# A nanobody against a putative Phaeobacter transcriptional regulator

The starting design was a nanobody that sat with its CDR2 and CDR3 loops against a largely helical face of a putative transcriptional regulator from Phaeobacter.

Target sequence, possibly one domain of the protein: MAHPVDIHVGKQIRKLRWLAEMTQAQLGEAVGVKFQQIQKYETAANRVSASRLDEIARVLGASVLSFFPEDSADGAHEFTADEINLIRAYRQTTDTGRQSLTNIANSVCRNLPVAIAAE

Starting nanobody: QVQLVESGGGLVQAGGSLRLSCAASGFPFSVSIMGWYRQAPGKQRELVAAIISPRRTTYGDSVKGRFTISRGNAKNTVYLQMNSLSVEDTAVYYCARLEILLLGGRVILLPPYWGQGTQVTVSS

The two are predicted to dock like this:
């Protein structure tokens, strides 16, 4: 029985591949698998490992975030525009900038003790 | 590391034409989504054009019919041909390597890497 996330991943791979104008054989060659394996990914007959999914995303020119399920009812699992902008900033900044963003996130994360809980 | 270097900007009279070039390195260019953005003084940076795939291009509404994006994969270069320029086209133009974010059926173009920009000034 295919997990709903695996079904979503397969649908997104297929759509992104179509947008890139690539065949299953071309995608398979680019990531080092036979086209039958791409077909199994797209139909959710096989699960896609995280490392494989990253490779597929790179080849298709897509954000790996495309493979997260969207919350169809409330959007609770959908990334906001601000979240997407934060991810882009993290990827585009310097090593020092990434460390600073990580330090800020750790300082204000809701999993931290009440050190910033002046609400 | 990703490098994007724009060239071809300058001063041009209204009604004129200009071609921008962007030399790209540090990534697999031929399979990458490339685009052009611009930012006029006091305005938000906006999408001008993108090549998503060999036959899939998109243009901002204000430039449709006047601007053409193209690429030369052998030269790792993306181009923007700008015709019928007006003073409203005055901006810094940025080459970008884009990513697709697919939210359900919606295609969102994320520009994760920018060049330094090239100034285009259109005089009346």
């Amino acid at each position: 029985m295919a997990h709903p996330v695996d079904i979503h991943v397969g649908k997104q791979i297929r759509k992104l591949r179509w947008l890139a104008e690539m065949t299953q054989a071309q995608l398979g060659e680019a990531v080092g698998v036979k086209f039958q394996q791409i077909q199994k990914y797209e139909t959710a007959a096989n699960r896609v490992s995280a490392s494989r999914l990253d490779e597929i995303a790179r080849v298709l020119g897509a954000s790996v975030l495309s493979f997260f399920p969207e919350d169809s009812a409330d959007g609770a699992h959908e990334f906001t525009a601000d979240e997407i902008n934060l991810i882009r900033a993290y990827r585009q900044t310097t090593d020092t900038g990434r460390q600073s963003l990580t330090n800020i996130a750790n300082s204000v994360c809701r999993n931290l003790p009440v050190a910033i809980a002046a609400e | 590391q990703v490098q994007l270097v724009e060239s071809g900007g300058g001063l041009v009279q209204a009604g004129g034409s200009l071609r921008l070039s962007c030399a790209a390195s540090g990534f697999p260019f031929s399979v990458s989504i490339m685009g052009w953005y611009r930012q006029a003084p006091g305005k938000q940076r906006e999408l001008v054009a993108a090549i998503i795939s060999p036959r899939r291009t998109t243009y901002g509404d204000s430039v449709k019919g006047r601007f053409t994006i193209s690429r030369g994969n052998a030269k790792n270069t993306v181009y923007l041909q700008m015709n019928s320029l007006s003073v409203e086209d005055t901006a810094v133009y940025y080459c970008a390597r884009l990513e697709i974010l697919l939210l359900g059926g919606r295609v969102i173009l994320l520009p994760p890497y920018w060049g330094q920009g090239t100034q285009v000034t259109v005089s009346s």

Nothing here rests on measurement; structures and outcomes alike were computed. Residues are numbered sequentially along each chain, without an antibody numbering scheme, and all substitutions were in the binder.

In CDR2, S53 and R56 hydrogen-bonded to the target backbone at the end of a helix, while R55 and R56 formed salt bridges with target E21. In CDR3, I100 paired its backbone with target G61 and S63, and L102 lay against target Q12, K15 and L16. Later CDR3 residues reached target E70, E78 and I84. This design was the first running best.

## The helix end and the rim

The S53D+G104Q candidate was predicted to underperform the running best by a wide margin. S53 had hydrogen-bonded to target E21 and the backbone of target L19, while the G104 backbone had bonded to target E70. No reliable pose emerged. An aspartate beside a glutamate could be repelled, though the glutamine may also have contributed.

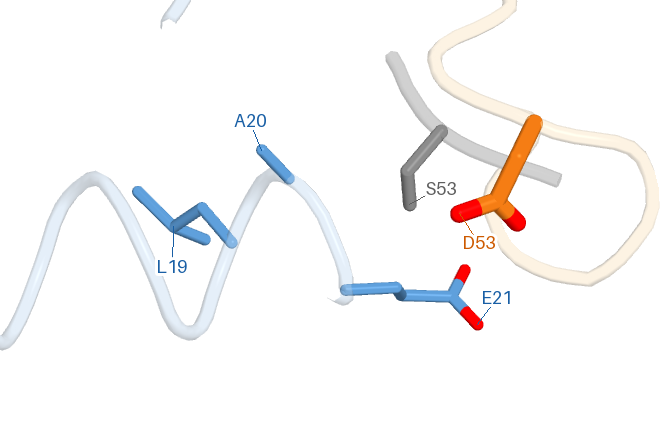
S53D laid onto the earlier pose, with the old side chain gray, the new one orange and target L19, A20 and E21 blue. In every panel, a dashed line is a polar contact in that particular model; the text goes by what most predictions agree on, which may be fewer bonds.

Predicted binding for I33V+L110I was higher than for the running best, and both substitutions were carried forward. In CDR1, I33 had rested on target G61, which valine only grazed, and position 110 lost its contact with target I84. Binder R56 gained a backbone hydrogen bond to target E21 as P54 lost its packing there. These contacts do not readily explain the gain.

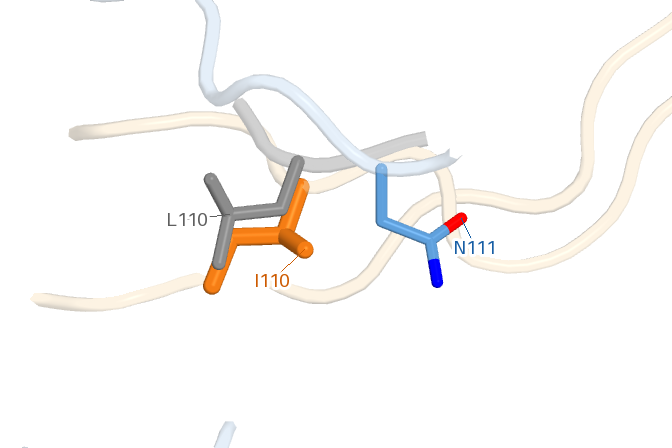
L110I near target N111, with the old binder laid onto the new pose.

## CDR3 along the target helix

Introducing L102Q+L103I was expected to lower binding sharply. L102 had leaned on target Q12, K15 and L16, with backbone hydrogen bonds to target Q12 and S66, whereas L103 only brushed target E70. The candidate could not be placed with confidence. A polar amide on that largely aliphatic surface seems the likelier cause, although it was not tested alone.

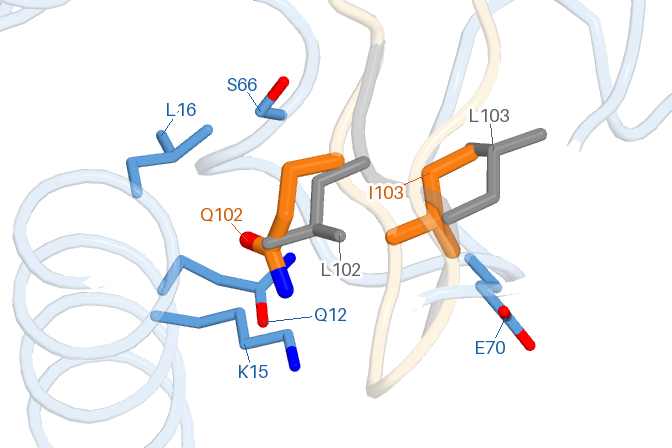
L102Q+L103I laid onto the earlier pose, with target Q12, K15, L16, S66 and E70.

In the modelled complex, R56S+L102Q was a strongly affinity-reducing change. R56 had stretched across target W18, L19 and E21 and hydrogen-bonded to the backbone of the first two, a span too long for serine. Again there was no dependable pose. Since L102Q was shared with the previous candidate, the cost of shortening residue 56 remained unclear.

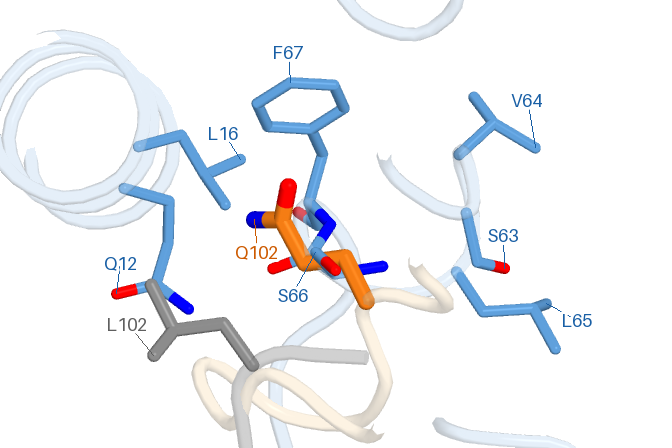
L102Q laid onto the earlier pose, among target Q12, L16 and S63 to F67.

Once L102I+G104R was in the sequence, predicted affinity was lower. Isoleucine kept the packing against target K15 and L16 and the backbone bond to S66, but lost both interactions with Q12. R104 kept the backbone bond to target E70, packed against E70 and E78, and formed a salt bridge with E78. The new charge pair may not have made up for the poorer fit of a beta-branched residue at 102.

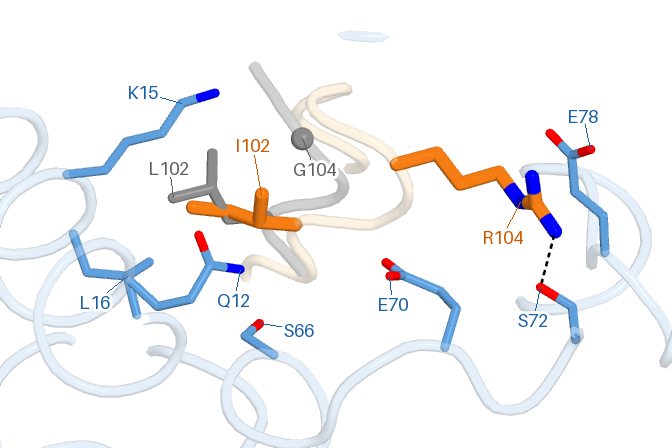
L102I+G104R with target Q12, K15, L16, S66, E70 and E78.

## The outer stretch of CDR3

As a variant of the running best, R106W+L109V was computed to be a far weaker binder. R106 had only skimmed target A115, and L109 was similarly marginal against target P113 and I116. Such light contacts do not explain why no convincing pose was found. An effect on the loop's own shape is possible.

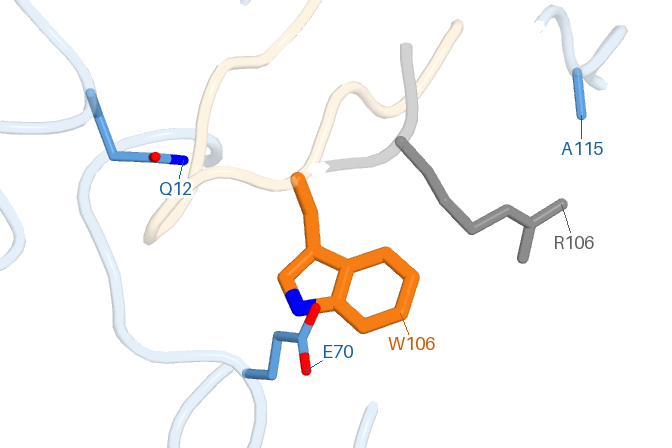
R106W laid onto the earlier pose, near target Q12, E70 and A115.

The L103S+P112L candidate outperformed the running best in the predictions and took its place. Position 103 exchanged a faint contact with target E70 for one with E78, and L112 just reached target R88, where proline had had no lasting contact. The pose shifted: I110 settled on target I84, P54 returned to target E21, and R56 lost its backbone bond to that glutamate. Removing a proline or a little-used leucine may have let the loop reseat.

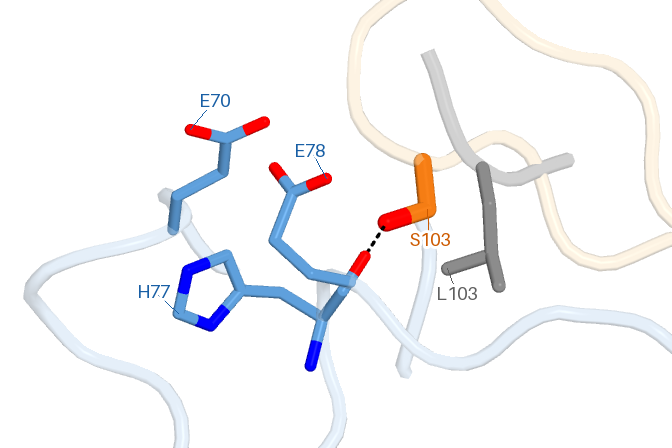
L103S with target E70, H77 and E78.

Modelled binding strength for V31I+I110L was about level with the running best, and the pair was not kept. In CDR1, V31 had grazed target V59 and G61, and the larger isoleucine packed against V59. Either isomer at 110 rested on target I84 and R88, suggesting some tolerance for similar aliphatic side chains at the rim.

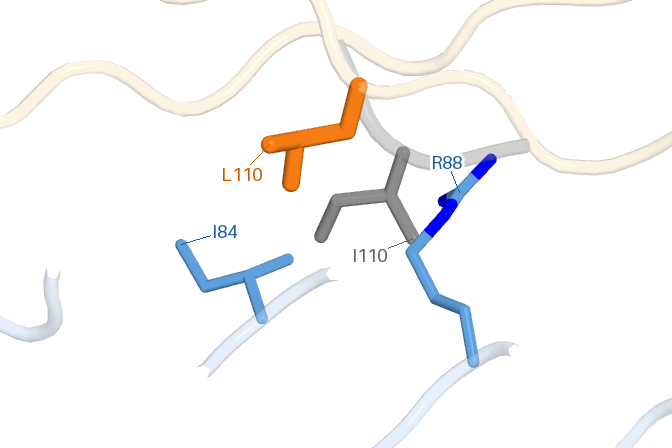
I110L with target I84 and R88.

## The helix end and the neighbouring target loops

Introducing S53W+P54H was predicted to weaken binding greatly. Tryptophan lay against target L19, A20 and L60 and bonded to the L60 backbone, but gave up serine's hydrogen bonds to target L19 and E21. H54 barely reached target A20, whereas proline had packed against E21. The pose moved, costing binder I52 its contact with target L19 and R55 its packing and backbone bond with target E21. The added bulk probably displaced CDR2.

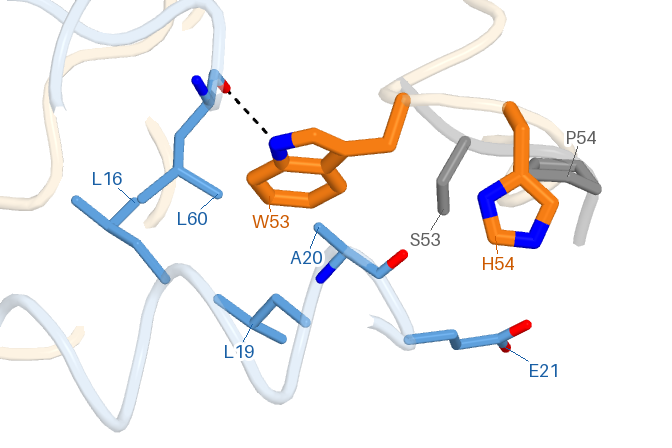
S53W+P54H with target L16, L19, A20, E21 and L60.

For the computed complex, V31Q+I100N was a severely affinity-reducing change. V31 had made only glancing contact with target V59 and G61, but I100 had rested on target A62 while pairing its backbone with G61 and S63. No trustworthy pose resulted. Asparagine has the same backbone groups, so if position 100 was responsible, a hydrophobic side chain may be what holds that pairing in place.

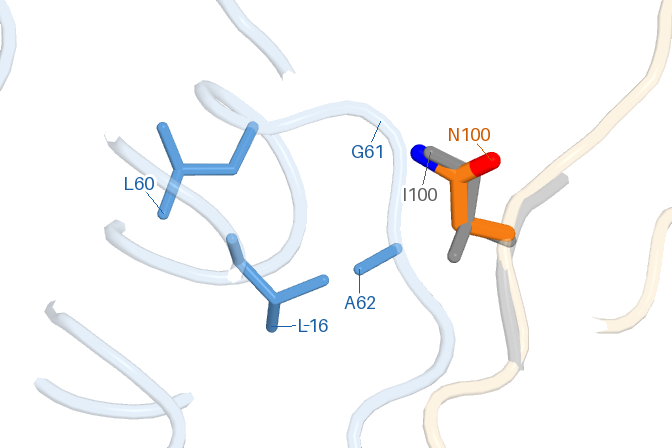
I100N laid onto the earlier pose, with target L16, L60, G61 and A62.

With R56F+I108N in the sequence, expected affinity was essentially unchanged, and the running best stood. Phenylalanine lost arginine's hydrogen bonds to the target backbone but still covered target W18 and L19, adding E21. Position 108 let go of target A81. Elsewhere, I110 and L112 gained packing on target A81 and R88, while P54 and V107 lost theirs on target E21 and L19. Covering the helix end may matter more at 56 than those hydrogen bonds.

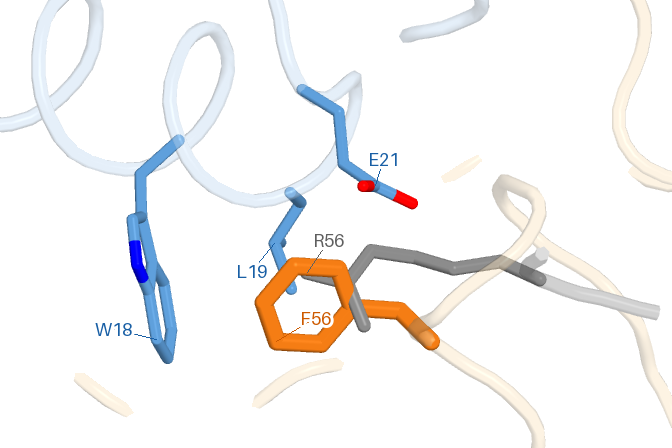
R56F with target W18, L19 and E21.

The R56K+G104H variant was a stronger binder by prediction and became the running best. Lysine also gave up the bonds to the target backbone, but lay along target W18, L19 and E21 and formed a salt bridge with E21. H104 kept glycine's backbone bond to target E70 and added packing against it, while P54 lost its packing on target E21. Either the charge pair or the added histidine surface could account for the gain.

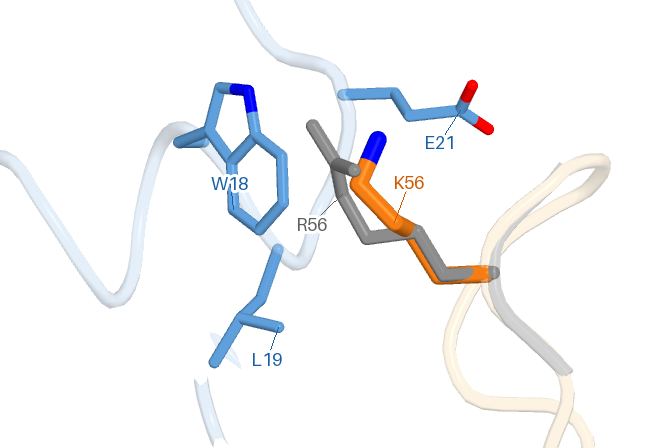
R56K with target W18, L19 and E21, the old binder laid onto the new pose.

## The centre and tip of CDR3

The S103L+G105F candidate was modelled as underperforming the running best. Leucine packed against target E70 and E78, where serine had only brushed E70, and position 105 found no consistent partner before or after. Meanwhile H104 lost its backbone bond to target E70, and K56 its salt bridge with target E21. Hydrophobic bulk beside acidic residues, or the loss of a flexible glycine, may have disturbed the loop.

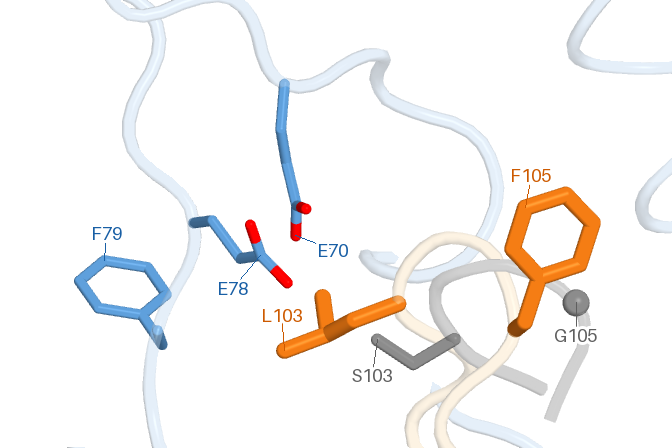
S103L+G105F with target E70, E78 and F79.

Computed binding for I100N+L102Y was far lower than for the running best. Both original side chains had packed against target L16, within a segment whose backbone bonded to target G61, S63, Q12 and S66. The candidate had no credible pose. Polarity at 100 would fit the earlier I100N result, and tyrosine may also have been too large for the site at 102.

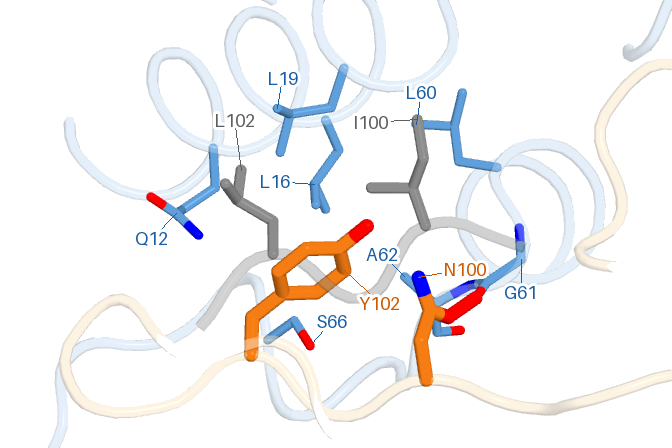
I100N+L102Y with target Q12, L16, L19, L60, G61, A62 and S66.

Introducing L101N+V107I lowered predicted binding drastically. L101 had packed against target L65 and S66, and asparagine offered only a hydrogen bond to S66. I107 stayed on target L19, reached I116 and A118, and paired its backbone with I116. P54 regained target E21, but K56 lost its salt bridge there. The lost hydrophobic packing at 101 plausibly outweighed the new contacts, though the two substitutions were not separated.

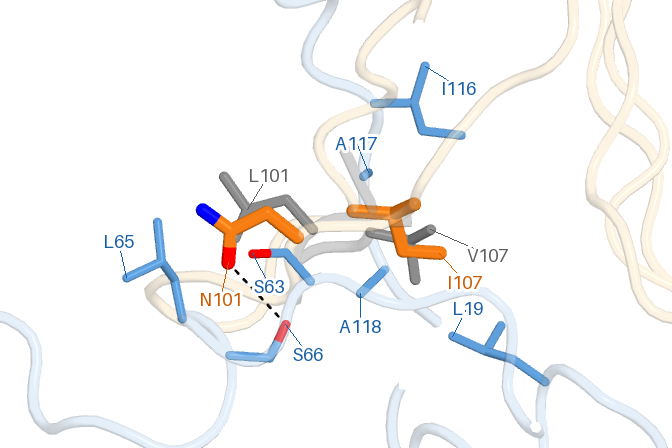
L101N+V107I with target L19, L65, S66, I116 and A118.

In the model, E99Q+S103M was a roughly affinity-neutral change, and it was not adopted. Glutamine lay against target A62 and S63 as glutamate had, suggesting that the charge at 99 was dispensable. Methionine, like serine, only grazed target E70, and it also brushed F79. The pose shifted, and the K56 salt bridge to target E21 and the L101 contact with target S66 were lost without evident net cost.

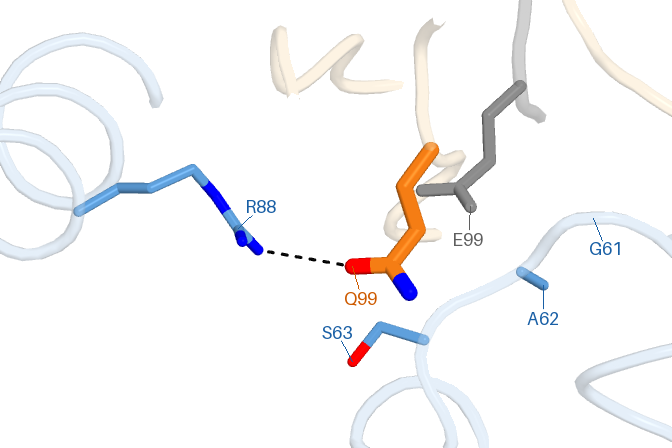
E99Q with target G61, A62, S63 and R88.

## Beside target E21 and E70

Once S53A+H104G was in place, computed affinity was lower. Alanine still sat against target A20 and E21 but had no hydroxyl to bond to E21 or the L19 backbone. Glycine kept the backbone bond to target E70 without histidine's packing. K56 gained hydrogen bonds to target W18 and E21, apparently too little to compensate. Either substitution could have caused the decline.

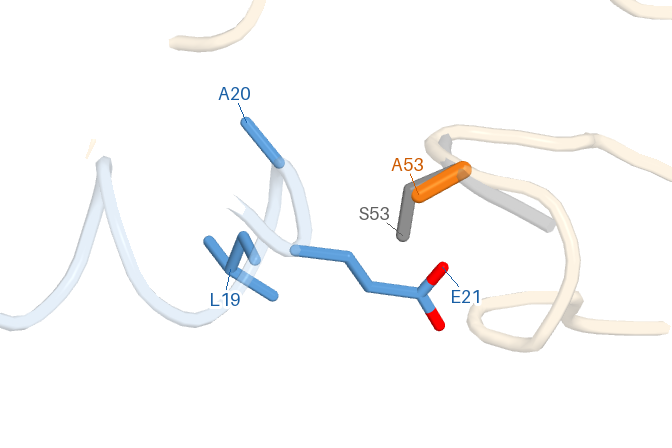
S53A with target L19, A20 and E21, the old binder laid onto the new pose.

## The interface as a whole

The best design overall carried I33V+R56K+L103S+G104H+L110I+P112L. It was predicted to bind far better than the starting nanobody, with a confidently modelled interface.

Its sequence: QVQLVESGGGLVQAGGSLRLSCAASGFPFSVSVMGWYRQAPGKQRELVAAIISPRKTTYGDSVKGRFTISRGNAKNTVYLQMNSLSVEDTAVYYCARLEILLSHGRVILIPLYWGQGTQVTVSS

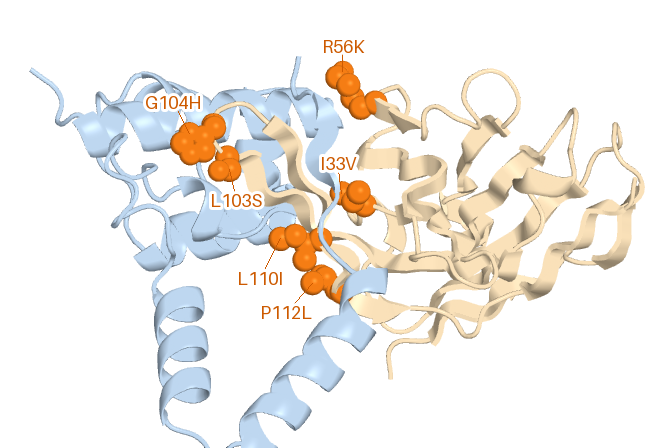
The whole final complex, with the target pale blue, the binder pale orange and side chains that differ from the start as orange spheres.

The predictions favored a hydrophobic CDR3 centre, with binder I100, L101 and L102 covering target L16, A62, L65 and their neighbours, secured by backbone hydrogen bonds to target G61, S63, Q12 and S66. In CDR2 they favored a small hydrogen-bonding serine at 53 and a side chain at 56 large enough to cover target W18 and L19. Lysine did this while joining R55 in pairing with target E21, though phenylalanine appeared tolerable. Histidine at 104 against target E70 and valine at 107 on target L19 rounded out the best design, while positions 99, 103 and 110 seemed to allow some variety.

Because substitutions came in pairs, these individual preferences remain inferences. The predictions argued against polar side chains at 100 to 102, reshaping the leucine at 102, and acid or bulk at 53. Extra contacts at the periphery did not rescue predicted binding when the central packing was given up.